The target is cytochrome c oxidase subunit III from bacteria, possibly just one domain of it.

Target sequence: MPLILIFIFVFSNGFSDDFITHFEYGQMLYQNPRGIGCHECHGLKGKGKPIVTYKENGKTKKILAPEIYSLPKKRFFEALYDKKAKLMPKYFLTKDEVQSLYDYLRAVNVRAD

Starting minibinder: GIDSIIQALEVLKNRASDEKQRKLAEELLEVAKKKKDNITDEEYDKLRIEALRILFKFNISPPELRKLIKENQ

The two are predicted to dock like this:
């Protein structure tokens, strides 16, 4: 069975814009996923950050968006399709779009290594 | 290539939500059309980066842009 056909299809990845790299495609989608940009809560590199600071009974409290760049692929995909998440916006993203987000987060943090 | 950038900028111009965004896309589109047949690699790289900056400002995702380009063909 020719594995070459599988690799060709993976390398094509559906990105037909010849002036946008795969990394740039994922970066743009991460910041504009047809909704609130992922970076607004999780940071530009998906490292997580505080998103809300408030006081409760005189005490300062924070709500944190978690780090997401090191999630295993299966968990990353499940988190985006989990309709019961309370603070995470709901997105209408295809499997290819979610793959592009995952690829971006891995690439942007591997080089920071 | 530059033809892909021109197609993208035409879509962005037509999709602009305000006059400021439309002028940004239109100005870069005119530059791209003038240089289409005589663009250097350095000029192409600069044009590509500027087109990406406009794409970020339009708040449009790359898959949505591809869909709009197909609809205009």
């Amino acid at each position: 069975m020719p594995l070459i056909l599988i690799f060709i299809f993976v390398f094509s990845n559906g990105f037909s814009d010849d002036f946008i790299t795969h990394f740039e495609y994922g970066q743009m989608l991460y910041q504009n996923p047809r909704g609130i940009g992922c970076h607004e809560c999780h940071g530009l590199k998906g490292k997580g950050k505080p998103i809300v600071t408030y006081k409760e009974n005189g005490k300062t409290k924070k709500i944190l968006a978690p780090e997401i760049y090191s999630l295993p692929k299966k968990r990353f995909f499940e988190a985006l399709y989990d309709k019961k998440a309370k603070l995470m916006p709901k997105y209408f993203l295809t499997k290819d779009e979610v793959q592009s987000l995952y690829d971006y987060l891995r690439a942007v943090n591997v080089r920071a290594d | 290539g530059i033809d892909s950038i021109i197609q993208a900028l035409e879509v962005l111009k037509n999709r602009a939500s305000d006059e400021k965004q439309r002028k940004l896309a239109e100005e870069l589109l005119e530059v791209a059309k003038k240089k289409k047949d005589n663009i250097t690699d350095e000029e192409y790289d600069k044009l590509r980066i500027e087109a990406l900056r406009i794409l970020f400002k339009f708040n449009i995702s790359p898959p949505e842009l591809r869909k709009l380009i197909k609809e205009n063909q």

Every structure and outcome here reflects a computed view of the interface, and none comes from a laboratory measurement.

We began with L65M, in the binder's fourth helix, and its predicted effect was neutral. Neither leucine nor methionine kept a steady contact with the target, so the swap apparently had little to act on. The starting design remained the current lead.

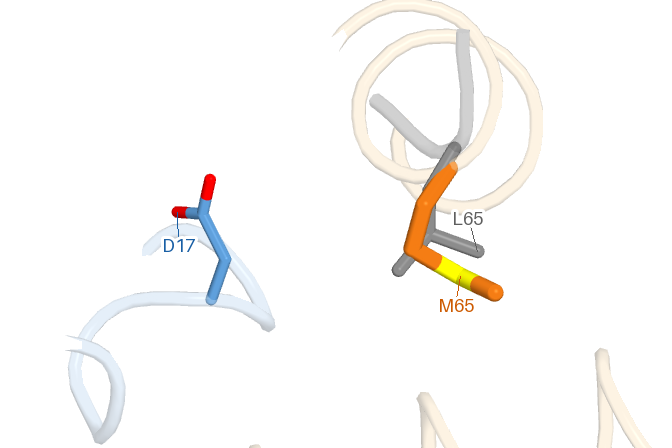
L65M near the target's D17, with the old side chain in gray, the new one in orange and the target in blue. Only one of the repeated predictions is pictured each time, with dashes for its possible hydrogen bonds; the description keeps to bonds found in a majority of the models.

Round two paired I5R with L55R and was predicted to bind worse. These residues, in the first and third helices, had both packed against the target's F19, and the variant could not be placed with confidence. Charged side chains probably made poor neighbors for that aromatic ring, though we could not separate the two mutations.

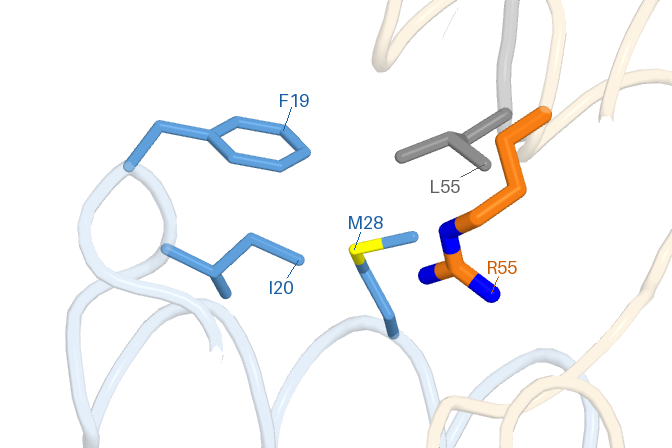
L55R, with the variant laid onto the earlier pose, beside the target's F19, I20 and M28.

Next came R66E, which was computed to be unfavorable. From the fourth helix, the arginine had rested against the target's F15 and D17 and formed a salt bridge with D17. Glutamate would bring a negative charge toward that aspartate, a plausible reason why no reliable pose emerged.

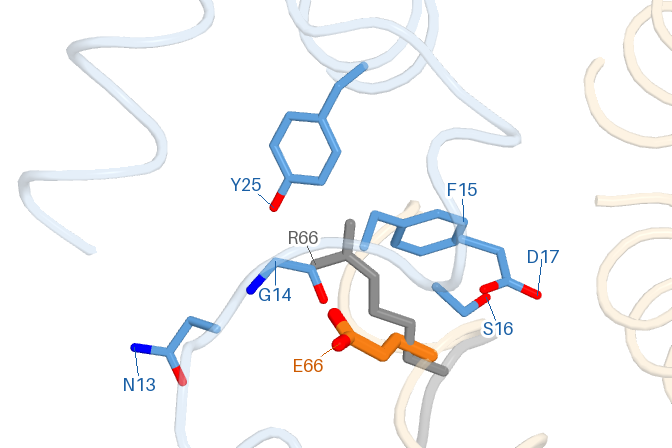
R66E near the target's F15, S16, D17 and Y25.

For Y44M, in the third helix, the predicted effect was negative. The tyrosine had only grazed the target's F19, yet with methionine the binder's placement became uncertain. So light a contact did not explain the result.

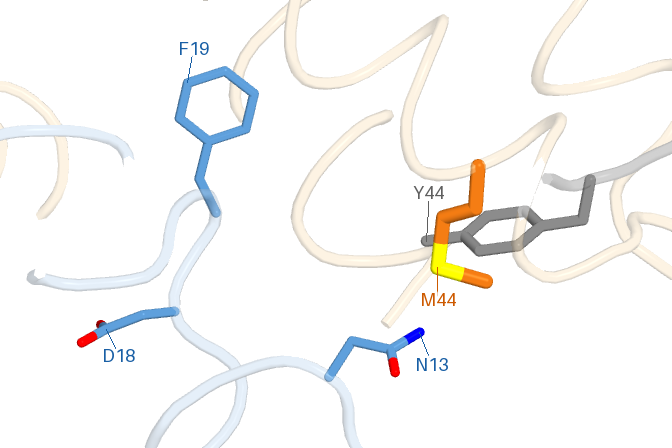
Y44M near the target's N13, D18 and F19.

Round five tried R66L, and this variant was predicted to bind worse, again without a dependable pose. Leucine carries no charge, so repulsion could not account for both results at this position. More likely, the target's D17 and F15 suited arginine's combination of long reach and positive tip.

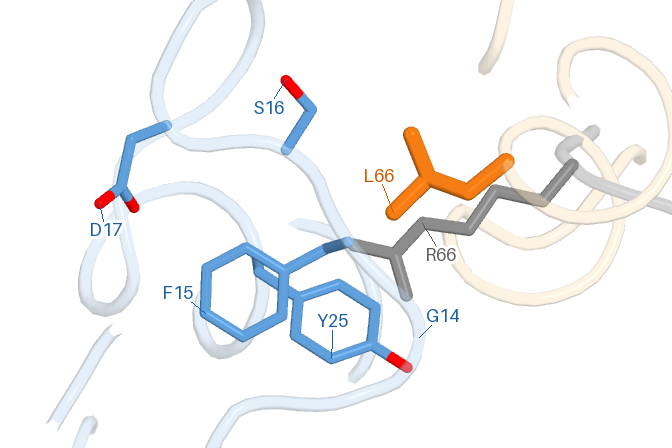
R66L near the target's F15, S16, D17 and Y25.

F56I, in the third helix, was computed to be favorable. Phenylalanine had lain against the target's M28 and Q31, whereas isoleucine only brushed M28, and the binder's L52 gained packing on that methionine. The binder's N59 stopped packing on the target's N32, and R66 lost its salt bridge to D17, so that bridge was not indispensable. Perhaps removing the ring let the helix settle more comfortably over M28. This variant became the current lead.

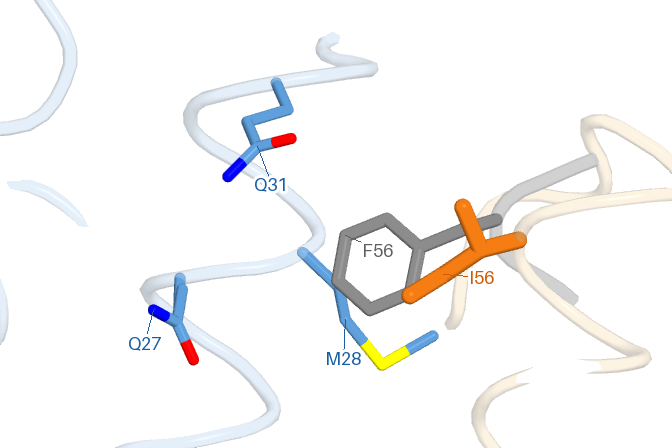
F56I beside the target's Q27, M28 and Q31.

On that background, P62I had a negative predicted effect. The proline, early in the fourth helix, had packed against the target's Y25 and M28, and its replacement left no trustworthy pose. Proline is compact and restricts the backbone, and either property may have mattered here.

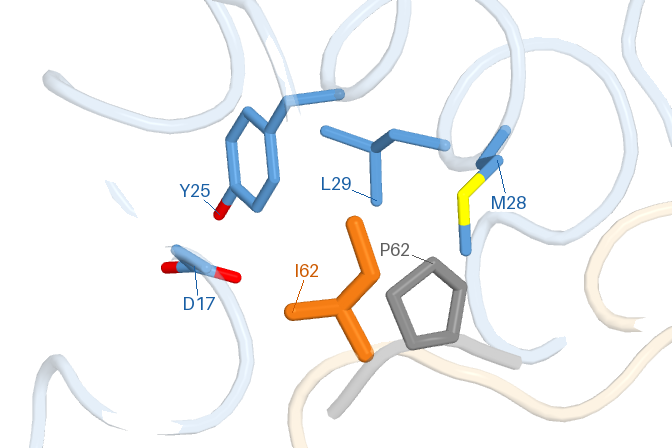
P62I among the target's D17, Y25, M28 and L29.

R53Q, in the third helix, left predicted binding essentially unchanged. Neither side chain engaged the target steadily, which suggested that the charge was dispensable. We kept the arginine.

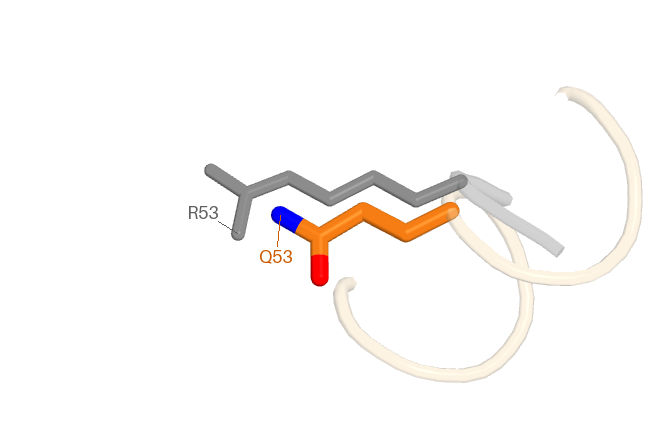
R53Q, with no target residue close enough to be drawn.

Round nine combined L52M and N59S, and the pair was predicted to bind far better. In the third helix, methionine covered the same target residues as leucine had: I20, E24 and M28. In the following loop, asparagine had hydrogen-bonded to the target's N32, while serine reached E97 instead. The backbone of the binder's I56 also gained a hydrogen bond to the target's R34, and the binder's S61 gained one to D96.

A flexible methionine may have fitted its patch more snugly, and a short serine may have let the loop approach the acidic residues, but neither mutation was tested alone. Both entered the current lead.

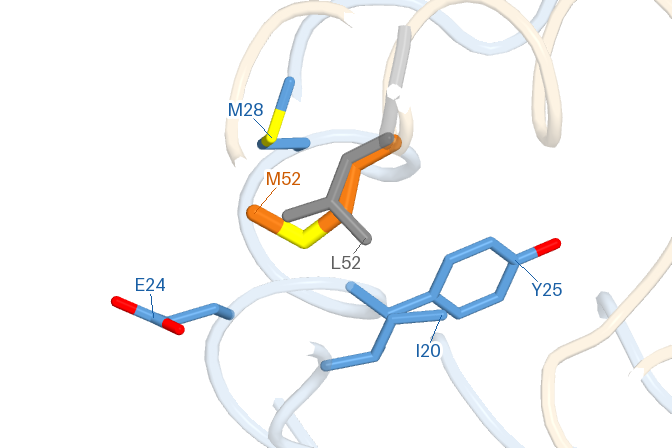
L52M, with the old binder laid onto the new pose, against the target's I20, E24, Y25 and M28.

With D41A, the predicted effect was positive. This third-helix position had no steady target contact before or after, although the binder's distant I69 began packing on the target's S16. Alanine favors helices and removes a negative charge, so an indirect benefit was conceivable, but the contacts did not establish a cause. We carried it forward into the current lead.

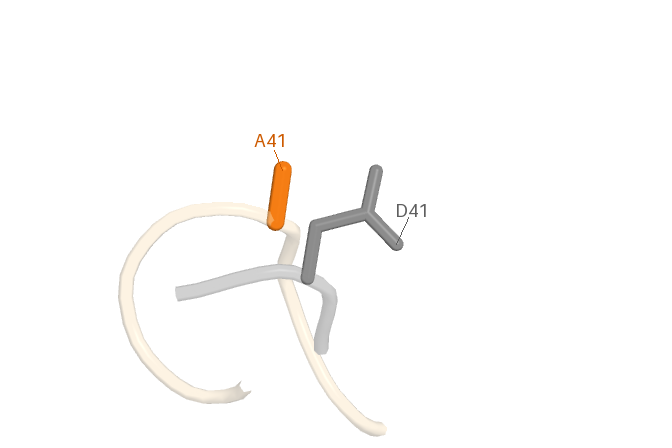
D41A, with no target residue near enough to appear.

I5M and A51F together were computed to be neutral. Both positions, in the first and third helices, still packed on the target's F19, and the new phenylalanine also reached I20. The binder's S4 rearranged, giving up its hydrogen bond to the target's D18 while picking up packing on F15 and F19. This region seemed to accept larger nonpolar side chains without rewarding them, and neither mutation was kept.

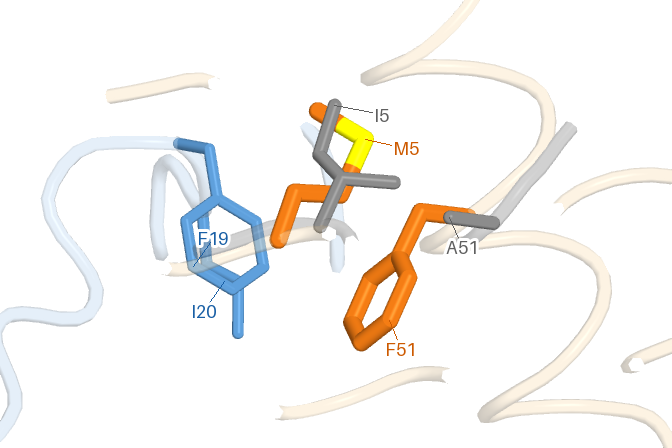
A51F and I5M around the target's F19 and I20.

Round twelve introduced I49M and I60D, with a strongly negative predicted effect. I49, in the third helix, had packed on the target's M28, while I60, in the loop, had only skimmed Y25. The variant had no convincing pose. Putting a charge in place of a hydrophobic loop residue was one possible cause, but disturbed packing at M28 was another.

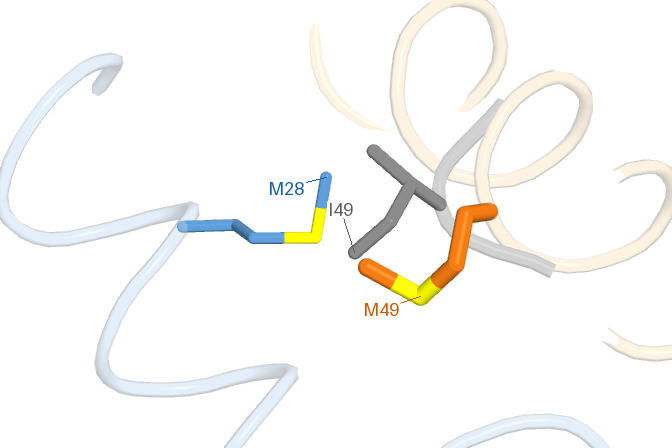
I49M beside the target's M28.

The loop mutation S59K was predicted to bind far worse. Serine's hydrogen bond to the target's E97 disappeared, and the lysine lay against the target's R34, bringing positive charges together. The binder's S4 and P62 also lost packing on the target's S16 and I20, respectively. Lysine might have seemed a natural partner for E97, but it was apparently too long and met the wrong neighbor.

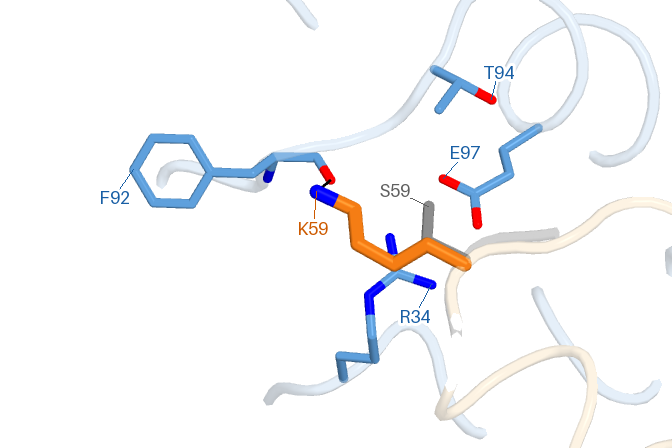
S59K among the target's R34, F92, T94 and E97.

M52W was computed to be highly unfavorable. Tryptophan still touched the target's I20 and M28 but traded E24 for F19. Meanwhile, the binder's R53 came away from M28, and S4 lost its contacts with the target's F15 and S16. The rigid double ring probably needed more room than this central site offered, unlike the slimmer leucine and methionine.

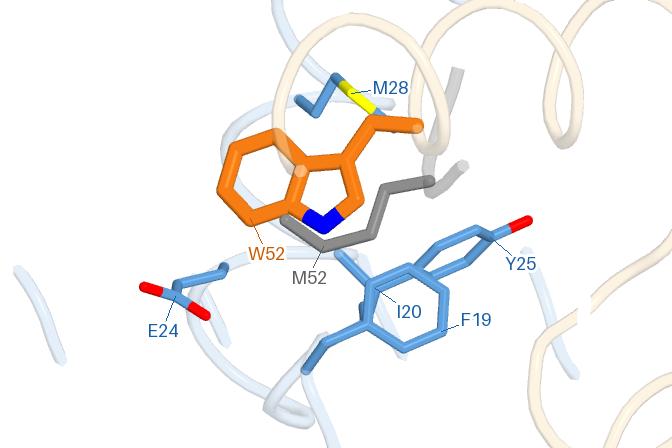
M52W against the target's F19, I20, E24, Y25 and M28.

In round fifteen, I56D with I69Q was predicted to bind much worse. By now, the current lead's I56 packed on the target's Y25, M28 and L29, with its backbone bonded to R34. Aspartate held none of these contacts. In the fourth helix, glutamine kept isoleucine's packing on the target's S16 and added hydrogen bonds to it.

The whole pose shifted: the binder's I49 and R53 left the target's M28, and L55 moved from I20 to M28. Losing a hydrophobic anchor at position 56 seemed the likelier cause, though the pairing left that unproven.

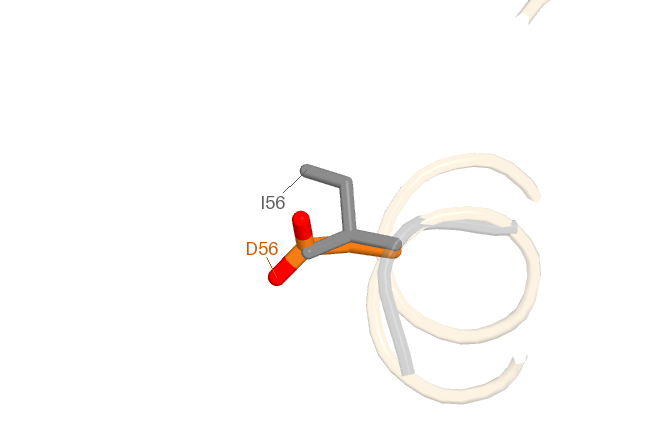
I56D, with the old binder laid onto the new pose and no target residue close enough to be drawn.

I69V made no appreciable difference to predicted binding. The shorter side chain packed on the target's F15 instead of S16, and the binder's S4 rearranged much as it had in round eleven. This edge of the interface seemed to allow more than one arrangement. Isoleucine stayed.

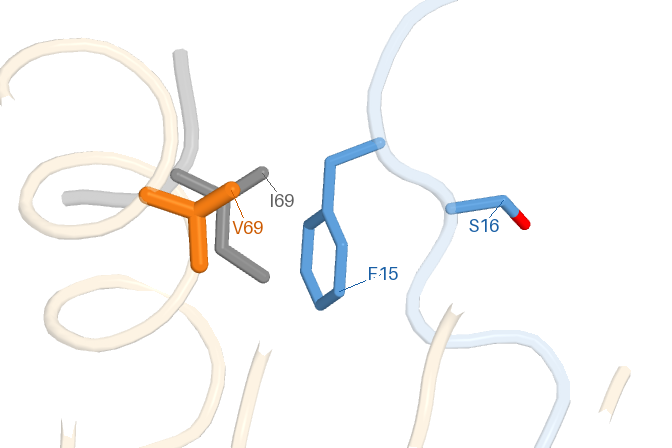
I69V beside the target's F15 and S16.

For S4T with R53I, the computed effect was unfavorable. In the first helix, serine had hydrogen-bonded to the target's D18 and the backbone of F15, and packed on S16. Threonine kept the D18 bond but packed on D18 and F19 instead. Position 53 touched the target's M28 with either side chain. Elsewhere, the binder's S61 lost its bond to the target's D96, while L55 and I69 lost packing. Threonine's extra methyl group may have nudged the binder, but R53I could also have contributed.

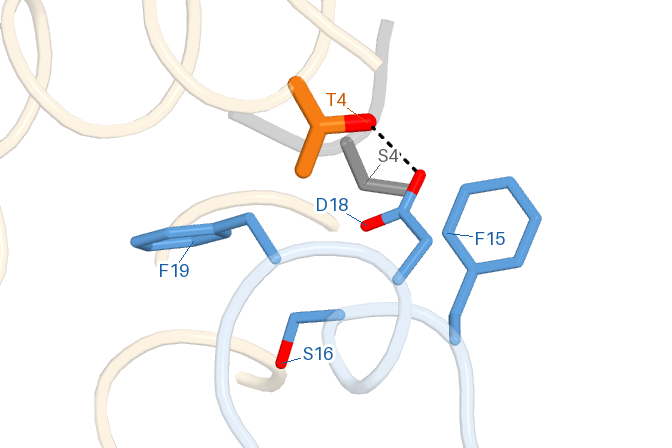
S4T beside the target's F15, S16, D18 and F19.

P62W had a large negative predicted effect. In the current lead, proline sat against the target's I20 and Y25, and tryptophan extended that contact to D18 and F19. The binder's G1 and S4 shifted toward the target's D17 backbone, with S4 leaving F15 and S16. Taken with P62I, this suggested that the site suited proline's compact shape, and that touching more of the target could come at the expense of fit.

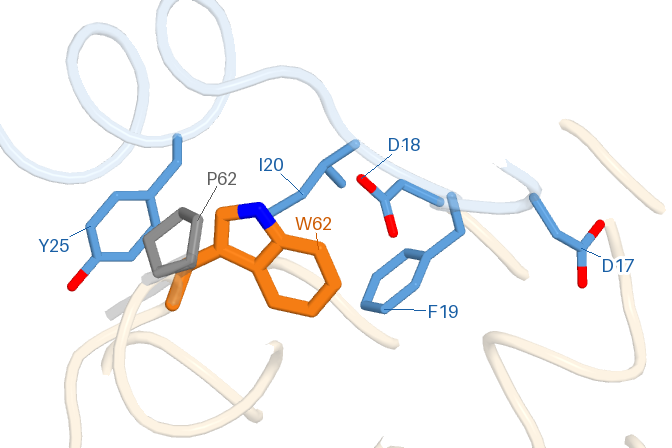
P62W among the target's D17, D18, F19, I20 and Y25.

R53W was predicted to bind about as well as the current lead. Tryptophan retained arginine's packing on the target's M28 and reached N32, while the binder's M52 exchanged the target's E24 for Y25. As with glutamine earlier, position 53 appeared tolerant, and the mutation was not adopted.

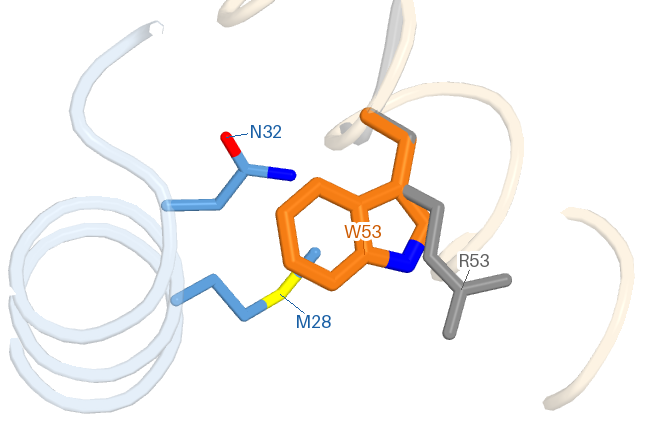
R53W beside the target's M28 and N32.

The best design overall was therefore the one from round ten, carrying D41A, L52M, F56I and N59S. It was predicted to bind far better than the starting design, and its interface was modelled with confidence.

Final sequence: GIDSIIQALEVLKNRASDEKQRKLAEELLEVAKKKKDNITAEEYDKLRIEAMRILIKFSISPPELRKLIKENQ

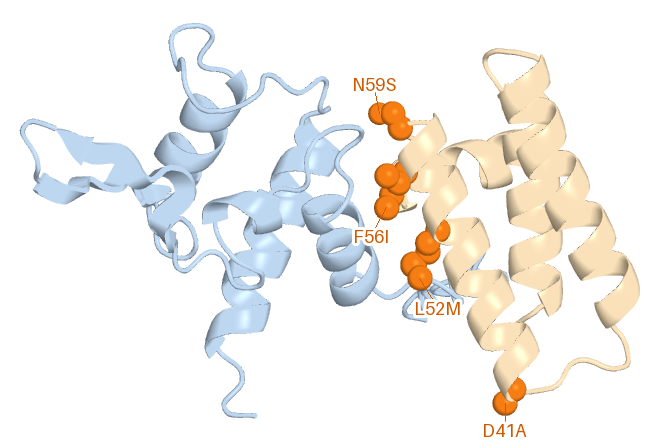
The final complex, with the target in pale blue, the binder in pale orange and the side chains that differ from the start as orange spheres.

So what did this target want? The predictions favored well-fitted, mostly nonpolar cover for its F19, I20, Y25, M28 and L29. The binder's I5, A8 and A51 surrounded F19, while I49, M52, L55, I56 and P62 covered the rest. The best-supported choices were a slim hydrophobic side chain at 52, isoleucine at 56 and proline at 62.

Around that core, the predictions favored short polar residues and well-placed arginines. Binder serines at 4, 59 and 61 hydrogen-bonded to the target's D18, E97 and D96, respectively. The binder's R48 paired with the target's E24, although it was never varied, and R66 paired with D17 in the final model. Away from the contacts, alanine was preferred to aspartate at binder position 41, and tyrosine to methionine at 44, for reasons that remained unclear.

The predictions argued against tryptophan at binder positions 52 and 62, lysine at 59 near the target's R34, and glutamate or leucine at 66. Paired mutations also cautioned against putting charges at the hydrophobic positions 5, 55, 56 and 60. Positions 53, 65 and 69 offered some freedom, but additional contact alone was no guarantee of better predicted binding.